# Replacements in a nanobody against an Xcc1710-like protein

The target is an Xcc1710-like domain-containing protein from Pseudomonadota.

Target sequence: MKLTLETSAANLISAWEPDAIRVGKNWLRGHLILSSQHIIRDWAVTAPEALQAHDLKPAIDLGPKIILLGTGNRMVLPDINLMTELASQGIGLEIMDTPAACRTYNVLIHEYRDVVAALFIG

Starting nanobody, numbered sequentially along the chain: QVQLQESGGGLVQAGGSLRLSCAASGSPLSGLLAGWYRQAPGKQREFVAISYRGVTKYAGSVKGRFTISRDNAKNTVYLQMNSLEPEDTAVYYCNVFKGPNQYWGQGTQVTVSA

This is the structural model for those sequences.
Amino acid sequence: MKLTLETSAANLISAWEPDAIRVGKNWLRGHLILSSQHIIRDWAVTAPEALQAHDLKPAIDLGPKIILLGTGNRMVLPDINLMTELASQGIGLEIMDTPAACRTYNVLIHEYRDVVAALFIG
Amino acid sequence: QVQLQESGGGLVQAGGSLRLSCAASGSPLSGLLAGWYRQAPGKQREFVAISYRGVTKYAGSVKGRFTISRDNAKNTVYLQMNSLEPEDTAVYYCNVFKGPNQYWGQGTQVTVSA
Repeated sequence: MKLTLETSAANLISAWEPDAIRVGKNWLRGHLILSSQHIIRDWAVTAPEALQAHDLKPAIDLGPKIILLGTGNRMVLPDINLMTELASQGIGLEIMDTPAACRTYNVLIHEYRDVVAALFIG
Repeated sequence: QVQLQESGGGLVQAGGSLRLSCAASGSPLSGLLAGWYRQAPGKQREFVAISYRGVTKYAGSVKGRFTISRDNAKNTVYLQMNSLEPEDTAVYYCNVFKGPNQYWGQGTQVTVSA
């Protein structure tokens, strides 16, 4: 039996830079939402400080138990109510800078499968 | 399950200071969002301060007067309150998020007399 596993096609982040991340062989730019099975490009958000729960709807609709919010090259805290709103839906929100979110995403994708990354890039 | 116990409230004259403590048990606070809220009689509970992974944020009404801090070795979060005003009179609550769960303490009364 070959151990390359066809499910190894899960989206993994292989590299990152201040303005891009690499998923598989592709460098992706712009804010995005990522799960093991989906990439949502052109996430229409402006700044982490102004993020509201409705901005996370595309991530929520992927059915995660955990959302990792990468706030860009520095850790920034969004509106405090965001944590409360996601918690009321049974979703844990972890907030960190985007490089930390990339590292954490890769670890969690192998353990939980129910993780979604929402990343501010650039 | 996280359990939170506030202490340090009391009666103080305007211009005075108090330090509130929130001791946590059942889970380390390291890496968790912890904060302070307050509720005056007849008013909604309002945000005061949060601390999360090295970042702090304050309500505008307390910025410059209040400071949130942590001691992870004691599993405790603090609120240093300086230059207190009668409008700061409220029950102060400690709050922690762990995953999708939110935990609250029972509160500590702060009363600032003119």

Every structure and binding outcome here is a computed prediction, not a measurement.

## Trial 1: phenylalanine in place of Leu33, leucine in place of Arg53, tyrosine in place of Phe97

Together these replacements are predicted to impair binding severely. In the starting design, Leu33 touches target Ile80 and Met83, Phe97 covers the target helix at Met83, Thr84 and Ala87, and Arg53 forms a salt bridge with target Glu94. The variant cannot be placed reliably, so lost charge pairing and crowding near target Met83 are only possible causes. The starting design remains the current lead.

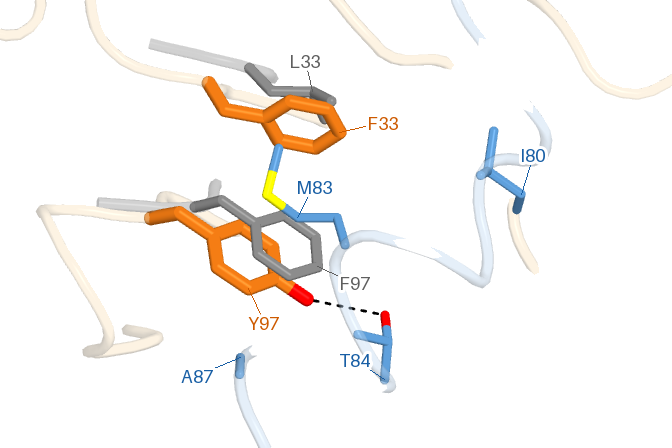
Tyrosine replaces Phe97 and phenylalanine replaces Leu33 near target Ile80, Met83, Thr84 and Ala87, with old side chains gray, new ones orange and target residues blue. Only one of the repeated predictions is pictured each time, with dashes for its possible hydrogen bonds; the description keeps to bonds found in a majority of the models.

## Trial 2: isoleucine in place of both Pro28 and Gly31, alanine in place of Val55

This set is predicted to impair binding greatly, and it yields no dependable complex. Neither CDR1 residue had a steady contact, whereas Val55 in CDR2 rested against target Met75 and Leu77. Alanine may cover that patch poorly, or losing proline and glycine may reshape CDR1.

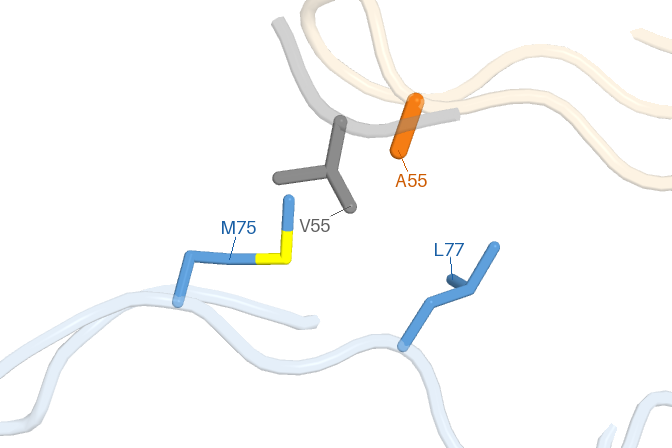
Alanine replaces Val55 beside target Met75 and Leu77.

## Trial 3: lysine in place of Arg53, leucine in place of both Val55 and Phe97

The combination is predicted to improve binding and becomes the current lead. Lys53 preserves the salt bridge to target Glu94 and the hydrogen bond to the target's Ile95 backbone. The longer Leu55 reaches target Val76 as well as Met75 and Leu77, while Leu97 retains only target Met83.

Elsewhere, binder Phe47 meets target Ile80 as Leu33 leaves it, and binder Lys57 gains packing and a backbone hydrogen bond with target Leu77. Fuller coverage of this target loop may explain the gain, though no replacement is isolated.

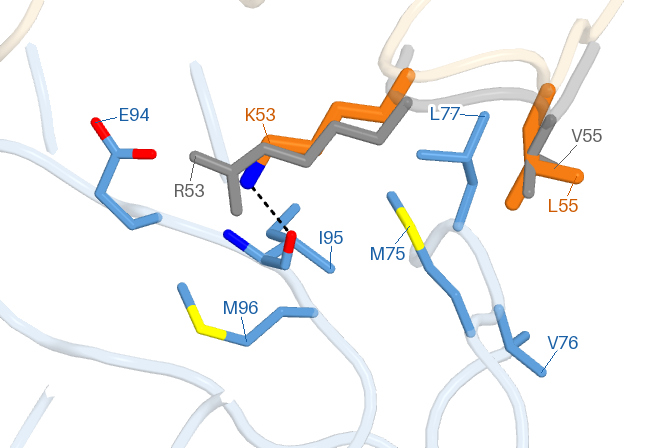
Lysine replaces Arg53 and leucine replaces Val55 near target Met75, Val76, Leu77, Glu94 and Ile95.

## Trial 4: isoleucine in place of Leu33, serine in place of Leu97, aspartate in place of Pro100

These changes are predicted to impair binding sharply. Both leucines contacted target Met83, and Pro100 lay against target Gly90 and Ile91. Polar side chains may suit these surfaces poorly, but there is no trustworthy pose to check.

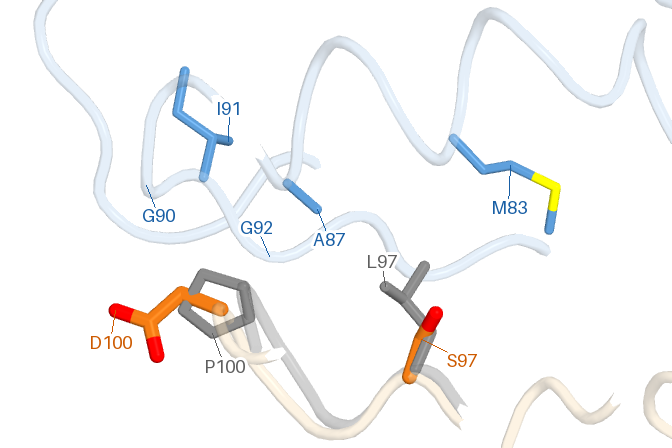
Aspartate in place of Pro100 and serine in place of Leu97 are overlaid on the earlier pose near target Met83, Gly90 and Ile91.

## Trial 5: glutamine in place of Leu55

Glutamine is predicted to impair binding. It still meets target Met75 and Leu77 but loses Val76, suggesting that a polar amide matches this hydrophobic patch less well than leucine does.

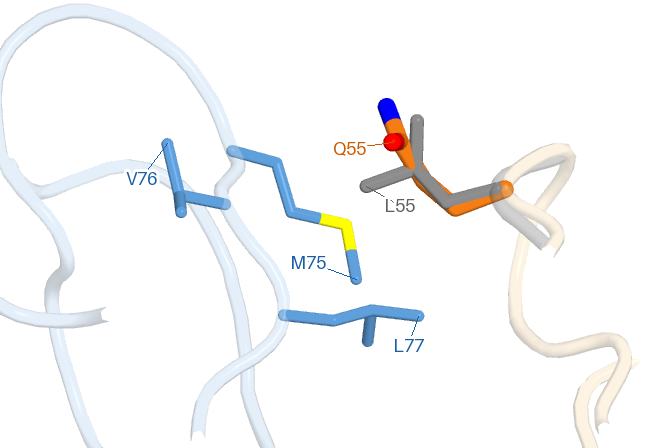
Glutamine replaces Leu55 beside target Met75, Val76 and Leu77.

## Trial 6: isoleucine in place of Leu33, leucine in place of Thr56, serine in place of Gly99

Predicted binding is greatly impaired. Leu33 contacted target Met83, while Thr56 only grazed target Leu77 and Gly99 brushed target Ile91 and Gly92. With no reliable placement of the variant, these modest contacts do not explain the loss.

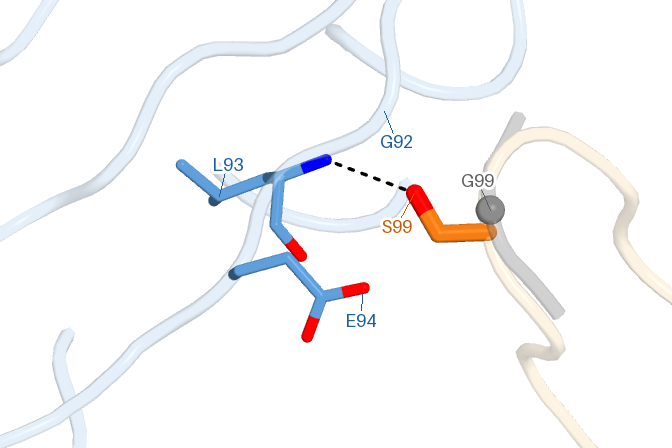
Serine replaces Gly99 near target Gly92, Leu93 and Glu94.

## Trial 7: lysine in place of Leu55, aspartate in place of Gly99, tyrosine in place of Pro100

The trio is predicted to impair binding severely, leaving the bound arrangement uncertain. Lysine brings charge to the position facing target Met75 and Leu77. Aspartate and tyrosine add bulk where compact CDR3 residues approached target Gly90 to Gly92. Either effect could contribute.

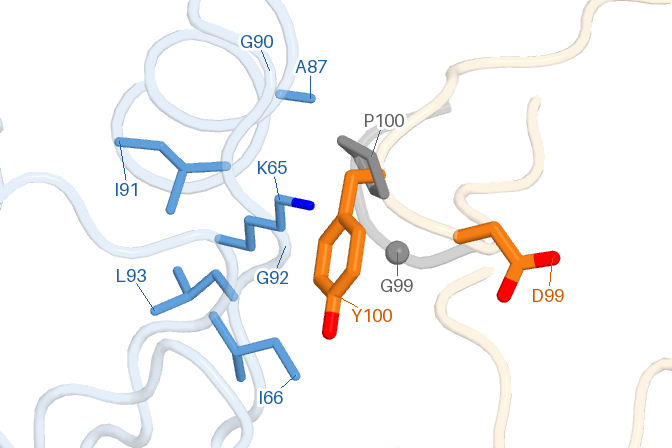
Tyrosine in place of Pro100 and aspartate in place of Gly99 are overlaid on the earlier pose near target Gly90, Ile91 and Gly92.

## Trial 8: tryptophan in place of Leu55

This replacement is predicted to impair binding. Trp55 keeps target Met75 but loses Val76 and Leu77. Target Glu94 also loses its hydrogen bond from binder Tyr52 and its salt bridge with Lys53, and binder Lys57 no longer bonds to the target's Leu77 backbone. The large ring probably disturbs the seating of CDR2.

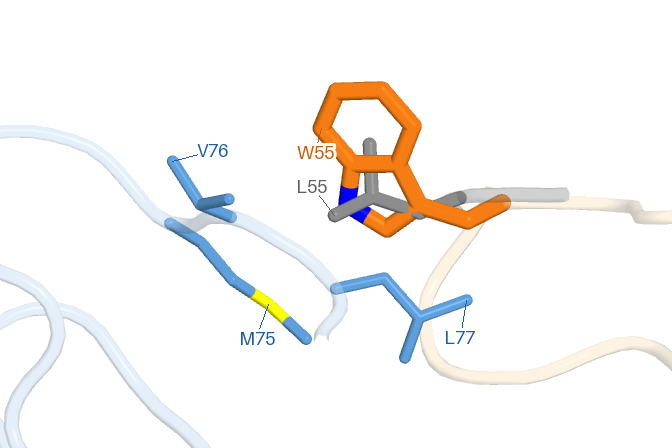
Tryptophan replaces Leu55 near target Met75, Val76 and Leu77.

## Trial 9: leucine in place of Ile50

Predicted binding is essentially unchanged, and the current lead keeps Ile50. Both isomers contact target Ile80, consistent with their similar size and hydrophobicity.

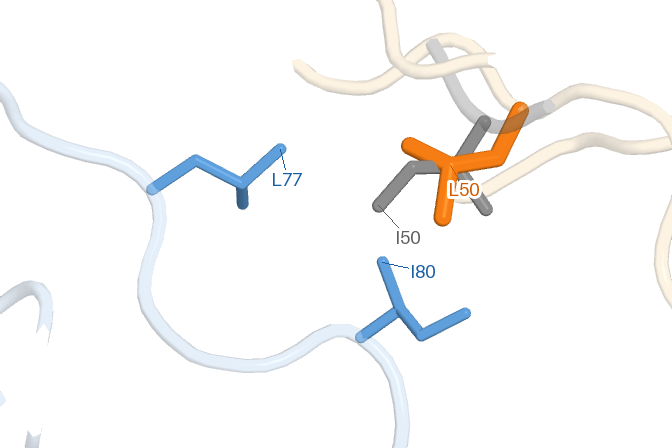
Leucine replaces Ile50 near target Leu77 and Ile80.

## Trial 10: serine in place of Leu33

Serine is predicted to improve binding and joins the current lead. It maintains the contact with target Met83, and binder Gln102 now reaches target Thr84. The smaller side chain may let CDR3 settle differently against the helix.

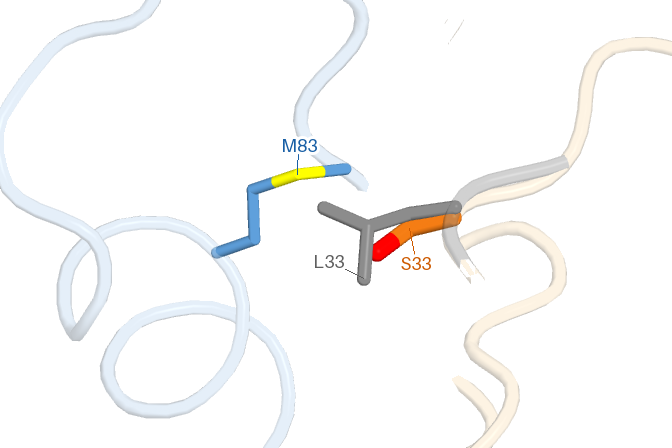
Serine replaces Leu33 beside target Met83.

## Trial 11: leucine in place of Ser33, arginine in place of Lys53, alanine in place of Leu55

These replacements are predicted to impair binding heavily. Leu33 still touches target Met83 but reverses the previous improvement. Arg53 keeps the salt bridge to target Glu94 while losing target Met75 and the Ile95 backbone bond, and Ala55 reaches only target Leu77. The sparser CDR2 contacts probably add to the cost.

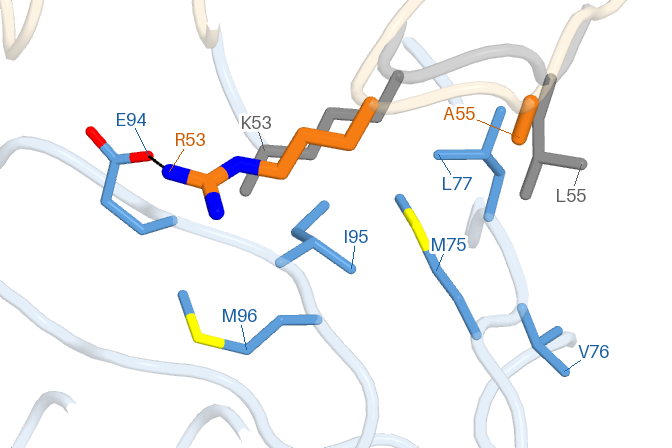
Arginine replaces Lys53 and alanine replaces Leu55 near target Met75, Leu77, Glu94 and Ile95.

## Trial 12: phenylalanine in place of Leu55

The aromatic replacement is predicted to impair binding. Like glutamine, it retains target Met75 and Leu77 but misses Val76. Shape therefore seems to matter here alongside hydrophobicity.

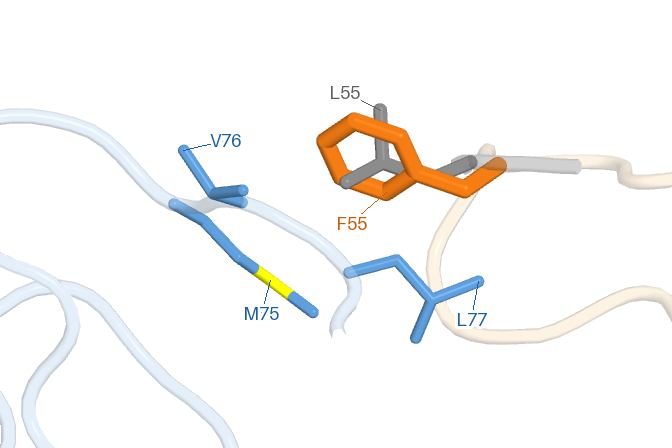
Phenylalanine replaces Leu55 beside target Met75, Val76 and Leu77.

## Trial 13: tyrosine in place of Lys53, isoleucine in place of Leu55, valine in place of Pro100

A large impairment of binding is predicted, with no credible complex. Tyrosine cannot reproduce lysine's salt bridge to target Glu94. Isoleucine shifts the branching beside target Met75 to Leu77, and valine removes proline's rigidity beside target Gly90 to Gly92. Their effects cannot be separated.

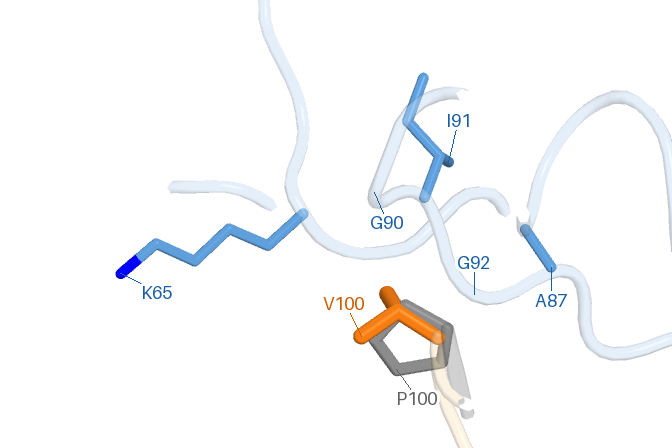
Valine in place of Pro100 is overlaid on the earlier pose near target Gly90, Ile91 and Gly92.

## Trial 14: phenylalanine in place of Tyr52, proline in place of Leu55, aspartate in place of Gly99

This group is predicted to impair binding drastically. Tyr52 nestled among target Met75, Leu77, Met83 and Ile95, hydrogen bonding to Glu94 and the Ile95 backbone. Phenylalanine lacks its hydroxyl, proline may distort CDR2, and aspartate adds charge near target Gly92. Without a dependable pose, each explanation is tentative.

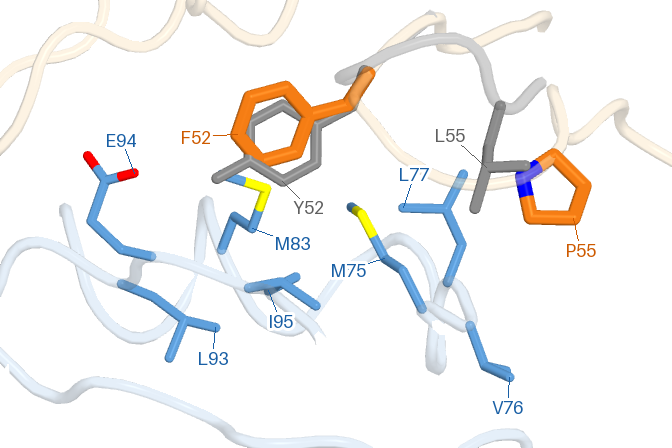
Phenylalanine in place of Tyr52 and proline in place of Leu55 are overlaid on the earlier pose near target Met75, Leu77, Glu94 and Ile95.

## Trial 15: tyrosine in place of Ser33, leucine in place of Ile50, arginine in place of Lys57

Together these are predicted to improve binding, and all three enter the current lead. Tyr33 reaches target Thr84 as well as Met83. Leu50 sits against target Ile80, which Ile50 had only skimmed in the preceding lead. Arg57 keeps contact with target Leu77 and Ile80 and bonds to the Pro78 backbone, though the Leu77 backbone bond is lost. Added packing may outweigh that loss, but credit is unclear, and Leu50 alone made little difference earlier.

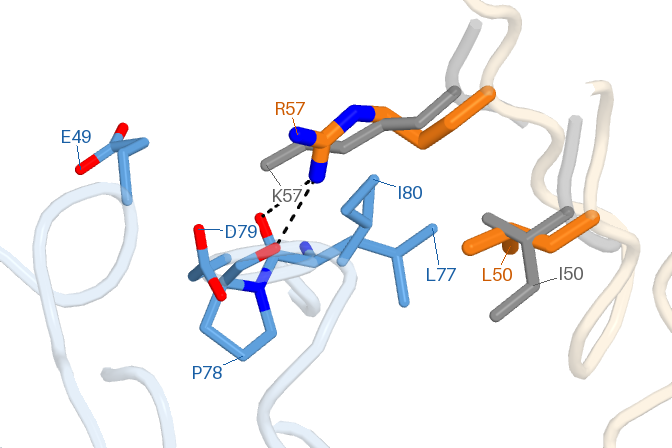
Arginine replaces Lys57 and leucine replaces Ile50 near target Leu77, Pro78 and Ile80.

## Trial 16: serine in place of Leu50

This single replacement is predicted to impair binding severely, and the nanobody no longer docks convincingly. Since leucine and isoleucine both serve here, a hydrophobic side chain of their size seems necessary to meet target Ile80 or support CDR2.

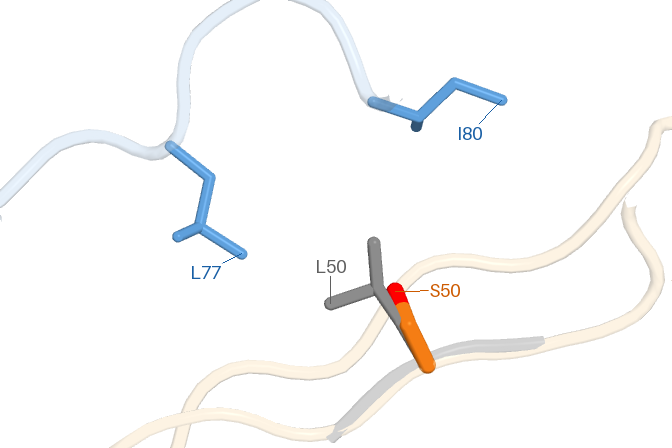
Serine in place of Leu50 is overlaid on the earlier pose near target Leu77 and Ile80.

## Trial 17: asparagine in place of Lys53, methionine in place of Arg57, tryptophan in place of Pro100

The set is predicted to impair binding, and the nanobody adopts a different pose. Asn53 loses the bonds to target Glu94 and Ile95 and only brushes Met75. Met57 moves to target Thr104 and Leu108. Trp100 meets target Trp16 to Pro18, Thr98 and Pro99, and hydrogen bonds to target Asn73. These new contacts apparently do not make up for those abandoned.

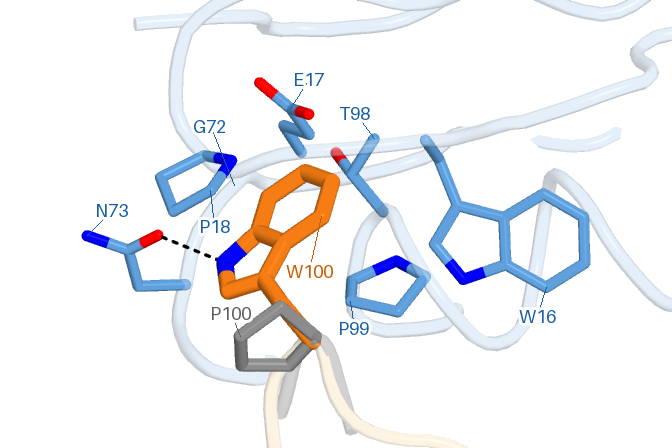
Tryptophan replaces Pro100 near target Trp16, Pro18 and Asn73, with the old binder overlaid on the new pose.

## The final design and what the target favors

The best design comes from trial 15 and is predicted to bind far better than the start. It carries Tyr33, Leu50, Lys53, Leu55, Arg57 and Leu97.

Final sequence: QVQLQESGGGLVQAGGSLRLSCAASGSPLSGLYAGWYRQAPGKQREFVALSYKGLTRYAGSVKGRFTISRDNAKNTVYLQMNSLEPEDTAVYYCNVLKGPNQYWGQGTQVTVSA

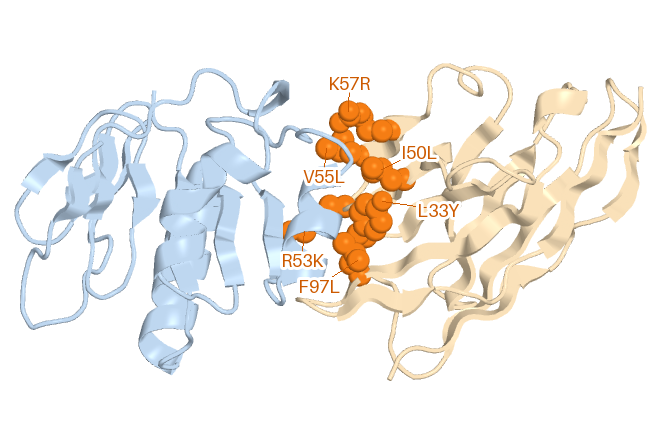
The final complex shows the target in pale blue and the binder in pale orange, with side chains that differ from the start as orange spheres.

The predictions favor a CDR2 that covers target Met75, Leu77 and Ile80 with medium-sized aliphatic side chains: leucine at binder position 55 and leucine or isoleucine at 50, helped by framework Phe47. Every lead also has Tyr52 and a positive residue at 53 to engage target Glu94 and the Ile95 backbone, plus lysine or arginine at 57 for the target's Pro78 backbone.

In the final model, binder Tyr33 and Leu97 cover the target helix around Met83 and Thr84, and Pro100 rests on target Gly90 to Gly92. Position 33 appears adaptable, since both serine and tyrosine occur in improved designs.

The predictions argue against serine at binder position 50 and against glutamine, phenylalanine or tryptophan at 55. Removing the charge at 53 or replacing Tyr52, Gly99 or Pro100 also looks unfavorable, although that evidence comes only from combined replacements.